Stepwise replacements in a minibinder against an N-acetyltransferase domain-containing protein

The target was an N-acetyltransferase domain-containing protein, or possibly one domain of it.

Target sequence: MIKFISADDVLPLRNTILREGRLTLDECRFKGDDGESAFHLGYYAGDELVCVASFHLQQHPEFEGAGYQLRGMATAATYQGKGIGNQLVNFAIVYMRGQKVNYVWCNARKVAAKFYASLGFEIISEEFDIPGIGPHYVMYLKIQ

Starting minibinder: SREEQIALFYQEVRQAVEKYGDDAKKLRAALDKVADKYSKRGVPAWEIQRVLQAHEEPPVYLRR

Computed backbone of the complex, before any changes:
């Protein structure tokens, strides 16, 4: 079951999946998580929160209209590869369409580009390297 | 030029990663200082933010 959740609720999975459990929960916070238009989604398997994603109202400089940046996508290890991330992001796209949002974008790691492409995101930039992290693309989905 | 400042920004990011890559707190402090310096030199905010944000979300090797 997919629910809107708080900025605090995303932090445990962010820590476990994105930071290998090495941070405090507060250190897993992103700038913008508490923004007035920001929203966060969680996928529950029974009572267990197993996938999270965060959406910040943040225009990309190349696009006009209302745009959200997708950040902090994390799925619990035993639930990966089951299409849960796809369901969560599809729910977000439907929600944003109803809010008259024009697009969603992310700085996608190259290794995750196929996942976002499967959701209809398009690569819109040249590959860029982030020192210490690796290659990325800007990926974009127009919301009709 | 703005392109020259962007190149220098990435050079200093690489230097910070080389020096502090084993210490997440020291690396974050160093990257914040580099970001502040180059924001004042006209590097666009979205260019700086893509670097800072990527270091907030380190590689999840097996996210499939």
């Amino acid at each position: 079951m997919i629910k809107f959740i708080s900025a605090d609720d995303v932090l445990p999975l962010r820590n476990t999946i994105l930071r290998e459990g090495r941070l405090t929960l507060d250190e897993c916070r992103f700038k913008g998580d508490d923004g007035e238009s920001a929203f966060h989604l969680g996928y529950y398997a029974g009572d267990e929160l197993v996938c999270v994603a965060s959406f910040h109202l943040q225009q990309h400089p190349e696009f006009e209209g209302a745009g959200y940046q997708l950040r902090g996508m994390a799925t619990a290890a035993t639930y990966q590869g089951k299409g849960i991330g796809n369901q969560l992001v599809n729910f977000a796209i439907v929600y944003m369409r109803g809010q008259k949002v024009n697009y969603v974008w992310c700085n996608a790691r190259k290794v995750a580009a196929k996942f976002y492409a499967s959701l209809g995101f398009e690569i819109i930039s040249e590959e860029f390297d982030i020192p210490g992290i690796g290659p990325h693309y800007v990926m974009y989905l127009k919301i009709q | 030029s703005r392109e020259e400042q962007i190149a220098l920004f990435y050079q200093e990011v690489r230097q910070a990663v080389e020096k502090y890559g084993d210490d997440a707190k020291k690396l974050r402090a160093a990257l914040d200082k580099v970001a502040d310096k180059y924001s004042k030199r006209g590097v666009p905010a979205w260019e700086i933010q893509r670097v800072l944000q990527a270091h907030e979300e380190p590689p999840v090797y097996l996210r499939r």

All structures here were computed, and every statement about binding is a prediction drawn from a modelled interface, not a measurement.

The first step applied H55D and E57R to the binder's third helix and yielded a much looser predicted binder than the starting design. E57 had formed a salt bridge with target R71, lain against target F30 and hydrogen bonded to the backbone of target G72; R57 rested on target I133 instead. H55 had hydrogen bonded to the backbone of target P131 and packed against G132 and I133, whereas D55 only grazed target R19 and F30. The pose also shifted. Reversing the charge of an arginine's partner was a plausible cause, but the replacements came together, so neither could be blamed alone. The starting design remained the incumbent.

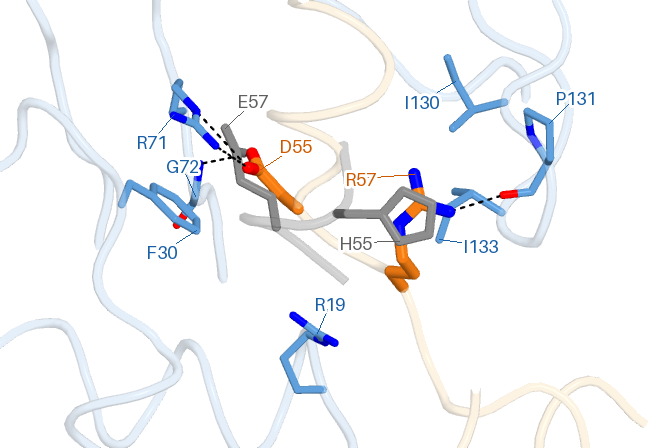
H55D and E57R near target R19, F30, R71, P131 and I133, with the old binder laid onto the new pose, old side chains in gray, new ones in orange and target residues in blue. The close-ups each come from a single predicted structure, whose polar contacts are dashed; the description keeps to bonds found in a majority of the models.

Next came Y61K and L62D in the binder's C-terminal loop, and against the incumbent the prediction was better. Y61 had made no lasting contact, and K61 merely brushed target E20. L62 had brushed target Q80, while D62 found no steady partner, and binder R64 lost its backbone hydrogen bond with target G81. These contacts did not explain the gain. Both replacements were carried forward.

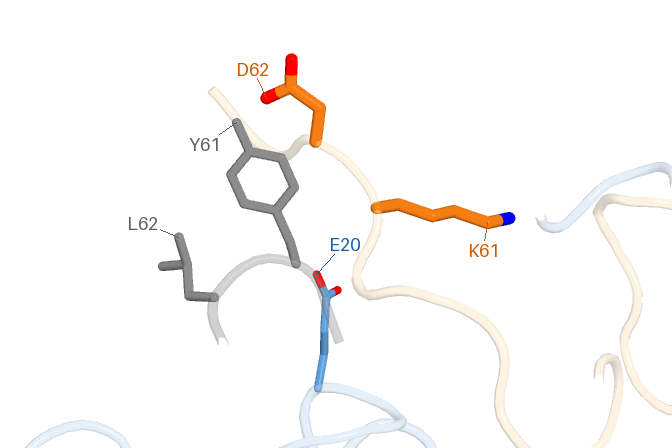
Y61K and L62D with target E20, the old binder superimposed on the new pose.

The K61P variant was predicted to bind about as strongly as the incumbent. Proline gave up the glancing contact with target E20 at no apparent cost, which suggested that attraction between the lysine and that glutamate had contributed little. K61 stayed.

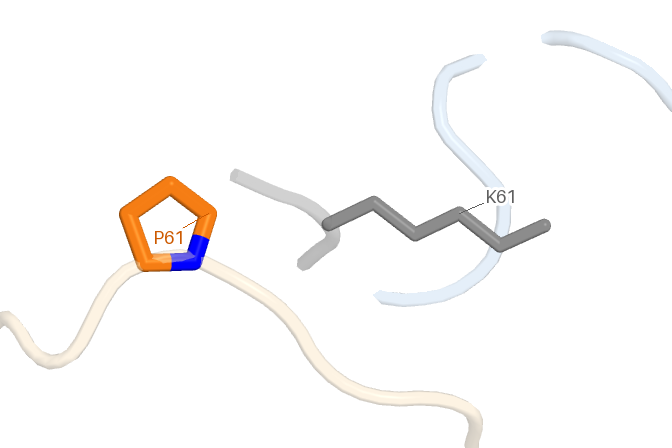
K61P, with the old binder laid onto the new pose and no target residue near enough to draw.

A variant with A54F and E57R was then built from the incumbent, and it was by far the weaker predicted binder. Before the change, A54 in the third helix had nestled against target I130 and I133, and E57 had paired with target R71. Afterwards the binder could not be placed reliably, so there were no new contacts to trust. The added bulk, the reversed charge or both could have been responsible, and the pair was dropped.

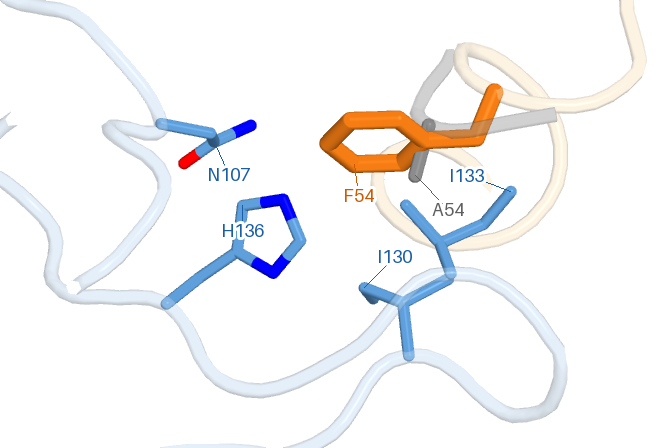
A54F among target N107, I130, I133 and H136.

The predicted effect of A54M alone was that binding got much weaker. Methionine kept the contact with target I130, lost I133 and reached toward target N107 and H136, while binder E56 gained a backbone hydrogen bond to target R19. Touching more of the target evidently did not help. A likely reading was that the helix sat close to the target's strands here, with room for a methyl group but little for a long side chain. Alanine was retained.

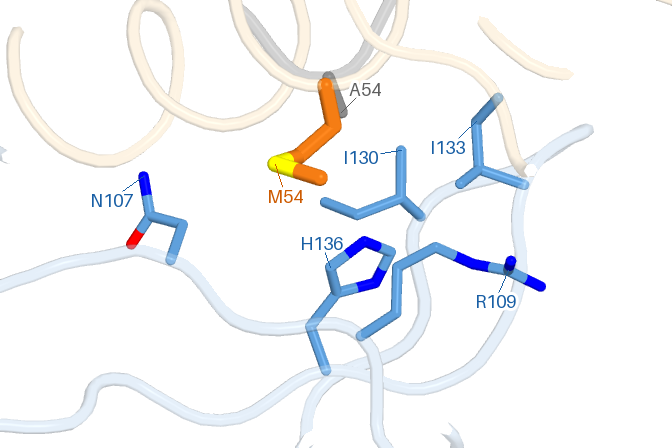
A54M beside target N107, R109, I130, I133 and H136.

H55Y weakened predicted binding to the target. Tyrosine preserved the hydrogen bond to the backbone of target P131 and the packing against I133, but no longer lay against G132. Binder V17 also lost touch with target G132, and binder A54 with target I133. The larger ring may have disturbed the fit around this target loop, so that keeping the hydrogen bond was not enough. H55 stayed.

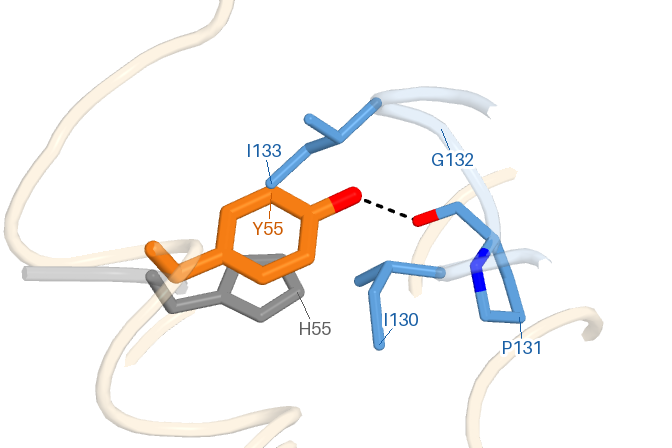
H55Y against target I130, P131, G132 and I133.

Y10H and R63I, applied together, yielded a looser binder in the prediction. In the first helix, H10 leaned on target P131 as Y10 had, and position 63 in the binder's tail had no stable contact before or after. Binder A54 again slipped off target I133. A smaller, more polar ring might have covered the proline less well, but this step did not separate that from an indirect effect of R63I. Neither was kept.

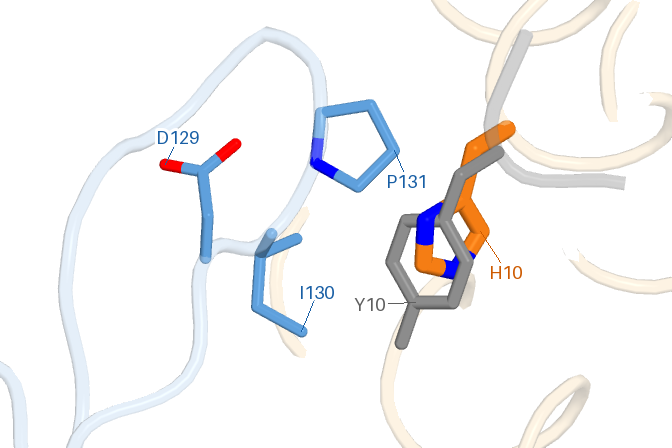
Y10H near target D129, I130 and P131.

For R50E against the incumbent, the computed verdict was far worse. R50, in the third helix, had stretched across target F128 and I130, whereas glutamate reached only F128. No salt bridge had been involved, so the arginine probably served as a long cover for a hydrophobic patch, a job poorly suited to a shorter, strongly hydrated acid. The charge reversal may also have mattered. R50 was retained.

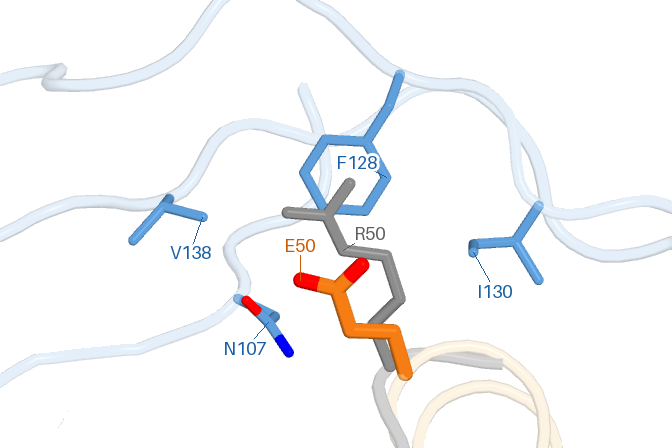
R50E with target N107, F128, I130 and V138.

The P59S variant was predicted to bind more strongly than the incumbent. Proline, in the loop just past the third helix, had rested against target R109 and I133. Serine hydrogen bonded to the backbone of target I17 and packed against L18, and its own backbone bonded to target R109 and to the backbone of L18. Binder H55 also gained a backbone hydrogen bond to target R19. Proline has no amide hydrogen and restricts the chain, so replacing it plausibly freed the loop to make polar contacts. P59S was carried forward.

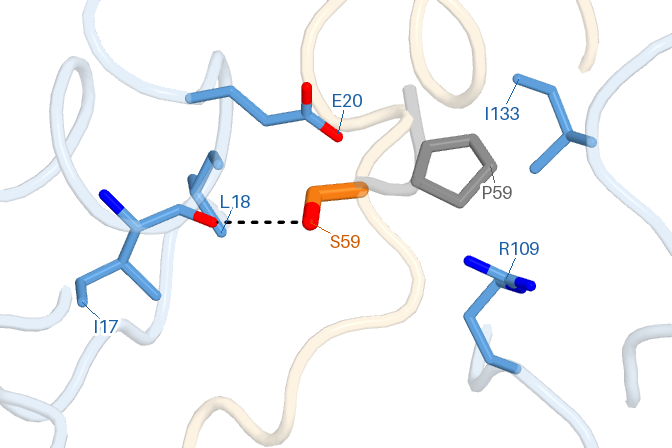
P59S among target I17, L18, E20, R109 and I133.

The V13R variant was built from this new incumbent and was much the weaker binder in the model. Valine in the first helix had packed against target P131; arginine hydrogen bonded to that residue's backbone instead. Binder R14 came off target P131, binder V17 came off target G132, and binder H55 lost its bond to target R19, although binder Q53 gained one to target N107. The long, charged side chain seemed to spoil a compact nonpolar fit that new hydrogen bonds could not replace. V13 stayed.

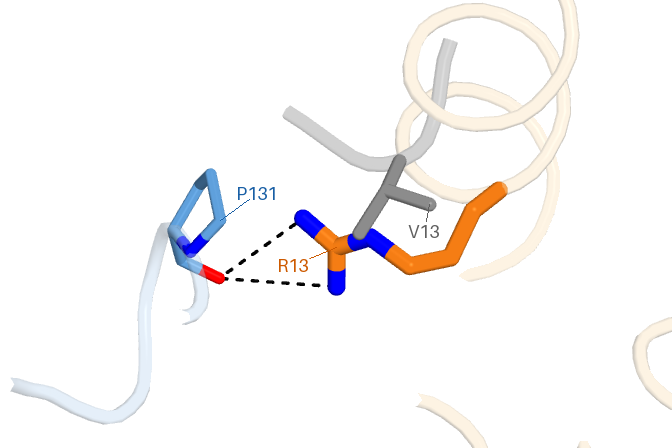
V13R next to target P131.

The expected effect of P58Y was stronger binding. Proline at the start of the binder's loop had touched target R19, whereas tyrosine lay against target L18, R109 and I133 and hydrogen bonded to R109. The pose shifted, bringing new hydrogen bonds from binder E56 to the backbone of target K31, from binder S59 to target R19, and between the backbones of binder K61 and target G132. Some packing was lost, including binder V17 on target G132 and binder A54 on target I133. An aromatic ring with a polar tip probably suited this mix of aliphatic side chains and arginine, though the rearrangement may have supplied part of the gain. P58Y joined the incumbent.

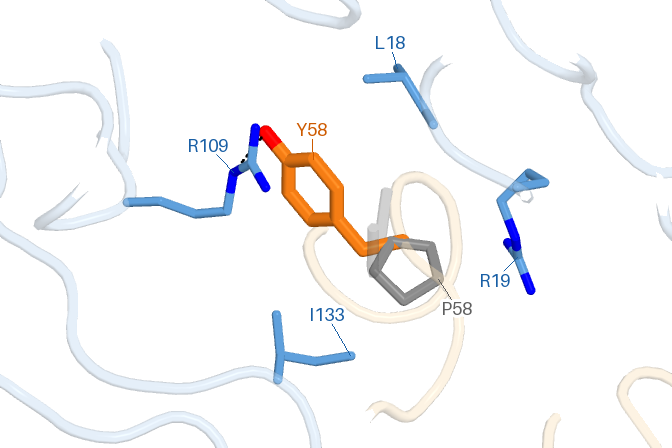
P58Y with target L18, R19, R109 and I133.

E57Y greatly weakened modelled binding. The glutamate's contacts with target F30, R71 and G72 all disappeared, and tyrosine instead packed against and hydrogen bonded to target E27. As the pose moved, binder Y58 lost its packing on target L18 and its hydrogen bond to R109, settling against target E27 and R29. This suggested that E57 had anchored the end of the helix and helped position its neighbour. The replacement was discarded.

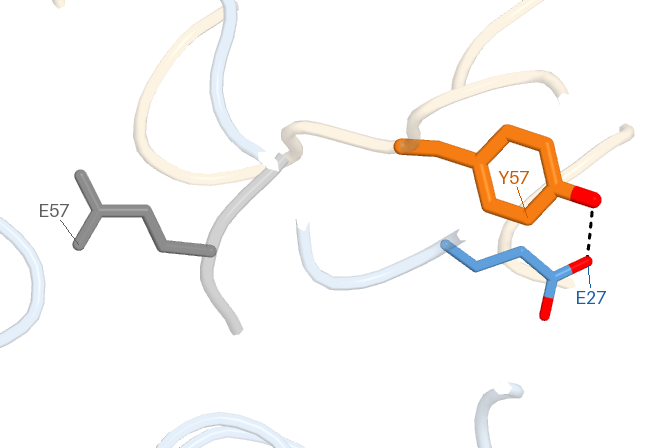
E57Y and target E27, with the old binder overlaid on the new pose.

H55K and S59L, applied to the incumbent, yielded a looser predicted binder. K55 reproduced the histidine's contacts with target R19, P131 and I133. L59 exchanged the serine's hydrogen bond to target R19 for a backbone bond with target L18 and packing against E20 and R22. Binder D62 gained a backbone bond with target G132, but binder Y58 lost its hydrogen bond to target R109. That loss may have contributed, though it could not be assigned to either replacement, and both were dropped.

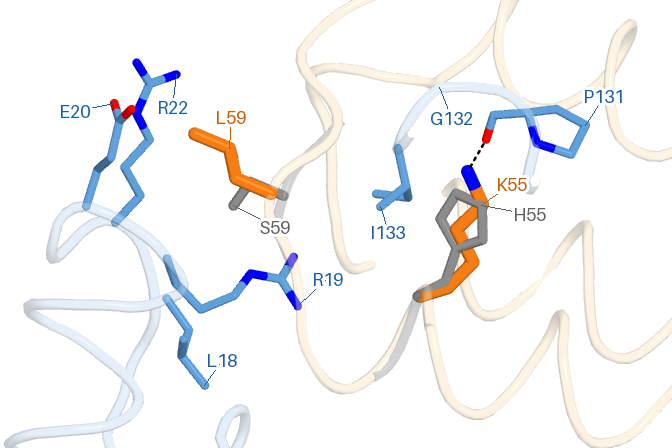
H55K and S59L near target L18, R19, E20, R22, P131 and I133.

Y10F, set against the incumbent, was computed to be about equivalent. Phenylalanine sat on target P131 just as tyrosine had, implying that the ring made the useful contact and the hydroxyl was dispensable. Aromatic faces commonly pack well against proline. The incumbent kept Y10.

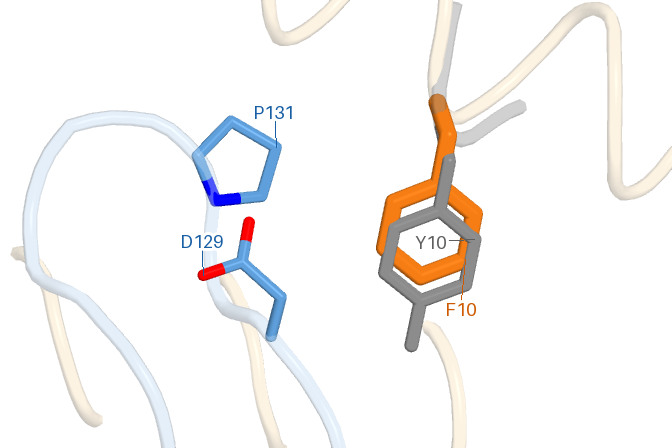
Y10F beside target D129 and P131.

The E57K variant was predicted to bind less strongly than the incumbent. Lysine stayed in the same neighbourhood, against target L18, F30 and G72, but lacked the salt bridge with R71 and the hydrogen bond to G72. The bonds from binder H55 to target R19 and from binder Y58 to target R109 went too. A flexible chain could apparently occupy the site without doing the carboxylate's work, so E57 stayed.

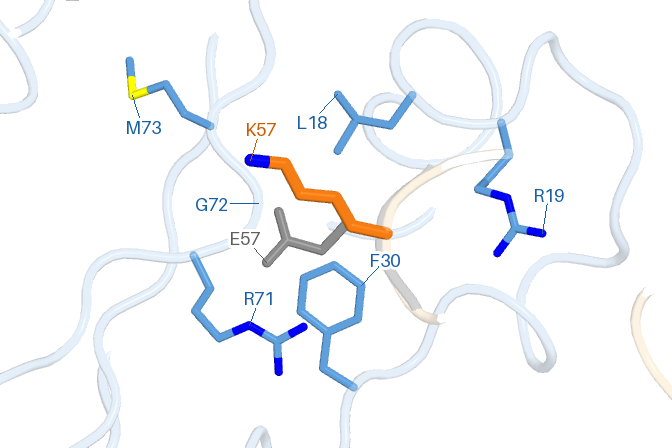
E57K among target L18, R19, F30, R71 and G72.

The S59K variant was built next and was neither clearly stronger nor weaker in predicted binding. Lysine gave up the serine's hydrogen bond to target R19, made a backbone bond with target L18 and lay along R19, E20 and R22. Binder Y58 gained a backbone bond to target R19. The new contacts may have been offset by placing a positive charge close to target R22. Serine was retained.

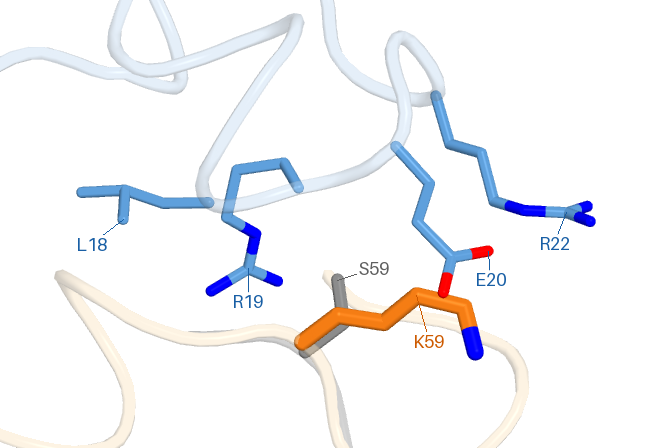
S59K alongside target L18, R19, E20 and R22.

The predicted effect of D62H was that binding stayed about the same. Aspartate had only skimmed target G132, and histidine made no persistent contact, as one would expect of a tail position largely outside the interface. D62 stayed.

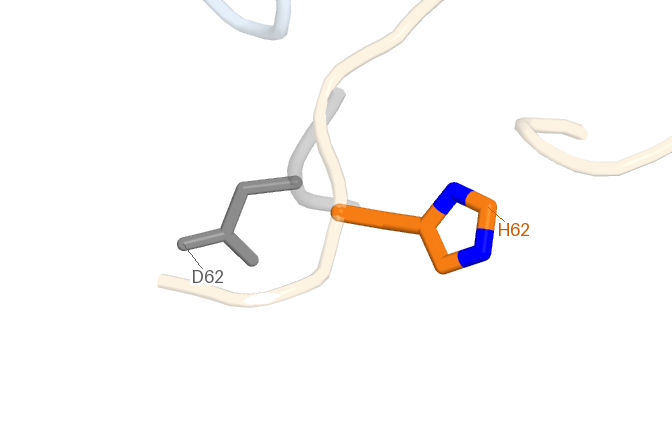
D62H, with no target residue close enough to be shown.

Q53L left computed binding essentially unchanged. In the third helix, leucine lost the glutamine's hydrogen bond to target Q69 but kept the backbone bond and packing with target R71. Binder E57 moved some of its packing from target R71 to G72. The bond to Q69 thus seemed either to be worth little or to be balanced by leucine's nonpolar contact. Q53 was kept.

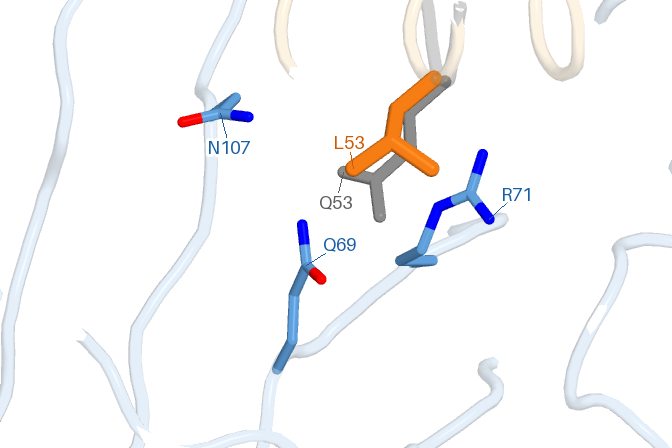
Q53L near target Q69, R71 and N107.

H55Q, applied to the incumbent, yielded a looser binder in the model. Glutamine kept the hydrogen bonds to target R19 and P131 and the packing against I133, and binder S59 even gained a bond to the backbone of target R19. The contacts did not account for the decline; perhaps the histidine's flat, rigid ring fitted better than a flexible amide. H55 was retained.

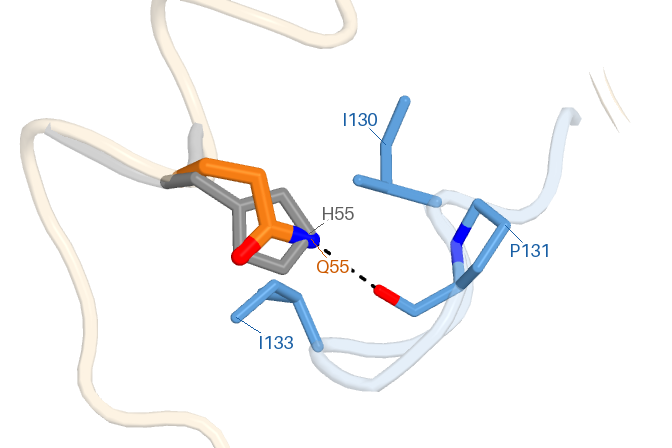
H55Q with target I130, P131 and I133.

The best design overall carried P58Y, P59S, Y61K and L62D. It was predicted to bind far better than the starting design, and its interface was modelled with confidence.

Final sequence: SREEQIALFYQEVRQAVEKYGDDAKKLRAALDKVADKYSKRGVPAWEIQRVLQAHEEYSVKDRR

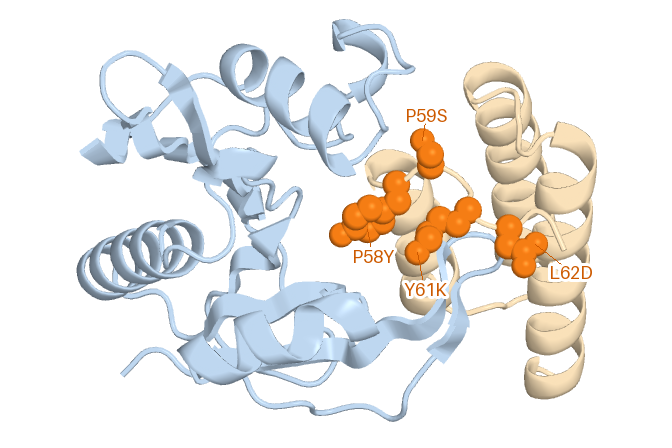
The whole final complex, with the target in pale blue, the binder in pale orange and the side chains that differ from the start as orange spheres.

Taken together, the predictions favored an interface carried by the binder's third helix. They preferred glutamate at 57, which joined binder E56 in pairing with target R71 and packing against F30. They also preferred a small residue at 54 against target I130, the long arginine at 50 over target F128, and histidine over tyrosine or glutamine at 55. Binder W46 rested on target P61 but was never varied. In the first helix, a compact nonpolar residue at 13 and either tyrosine or phenylalanine at 10 suited target P131.

In the binder's loop, the predictions favored tyrosine at 58, reaching target L18, R109 and I133, and serine or lysine over proline at 59. Binder positions 53, 61 and 62 tolerated the single replacements tried, although the original gain from Y61K and L62D remained unexplained. The changes to avoid, by these predictions, were a positive or aromatic residue at 57, an acid at 50, and long or bulky side chains at 13 and 54, even where they added contacts.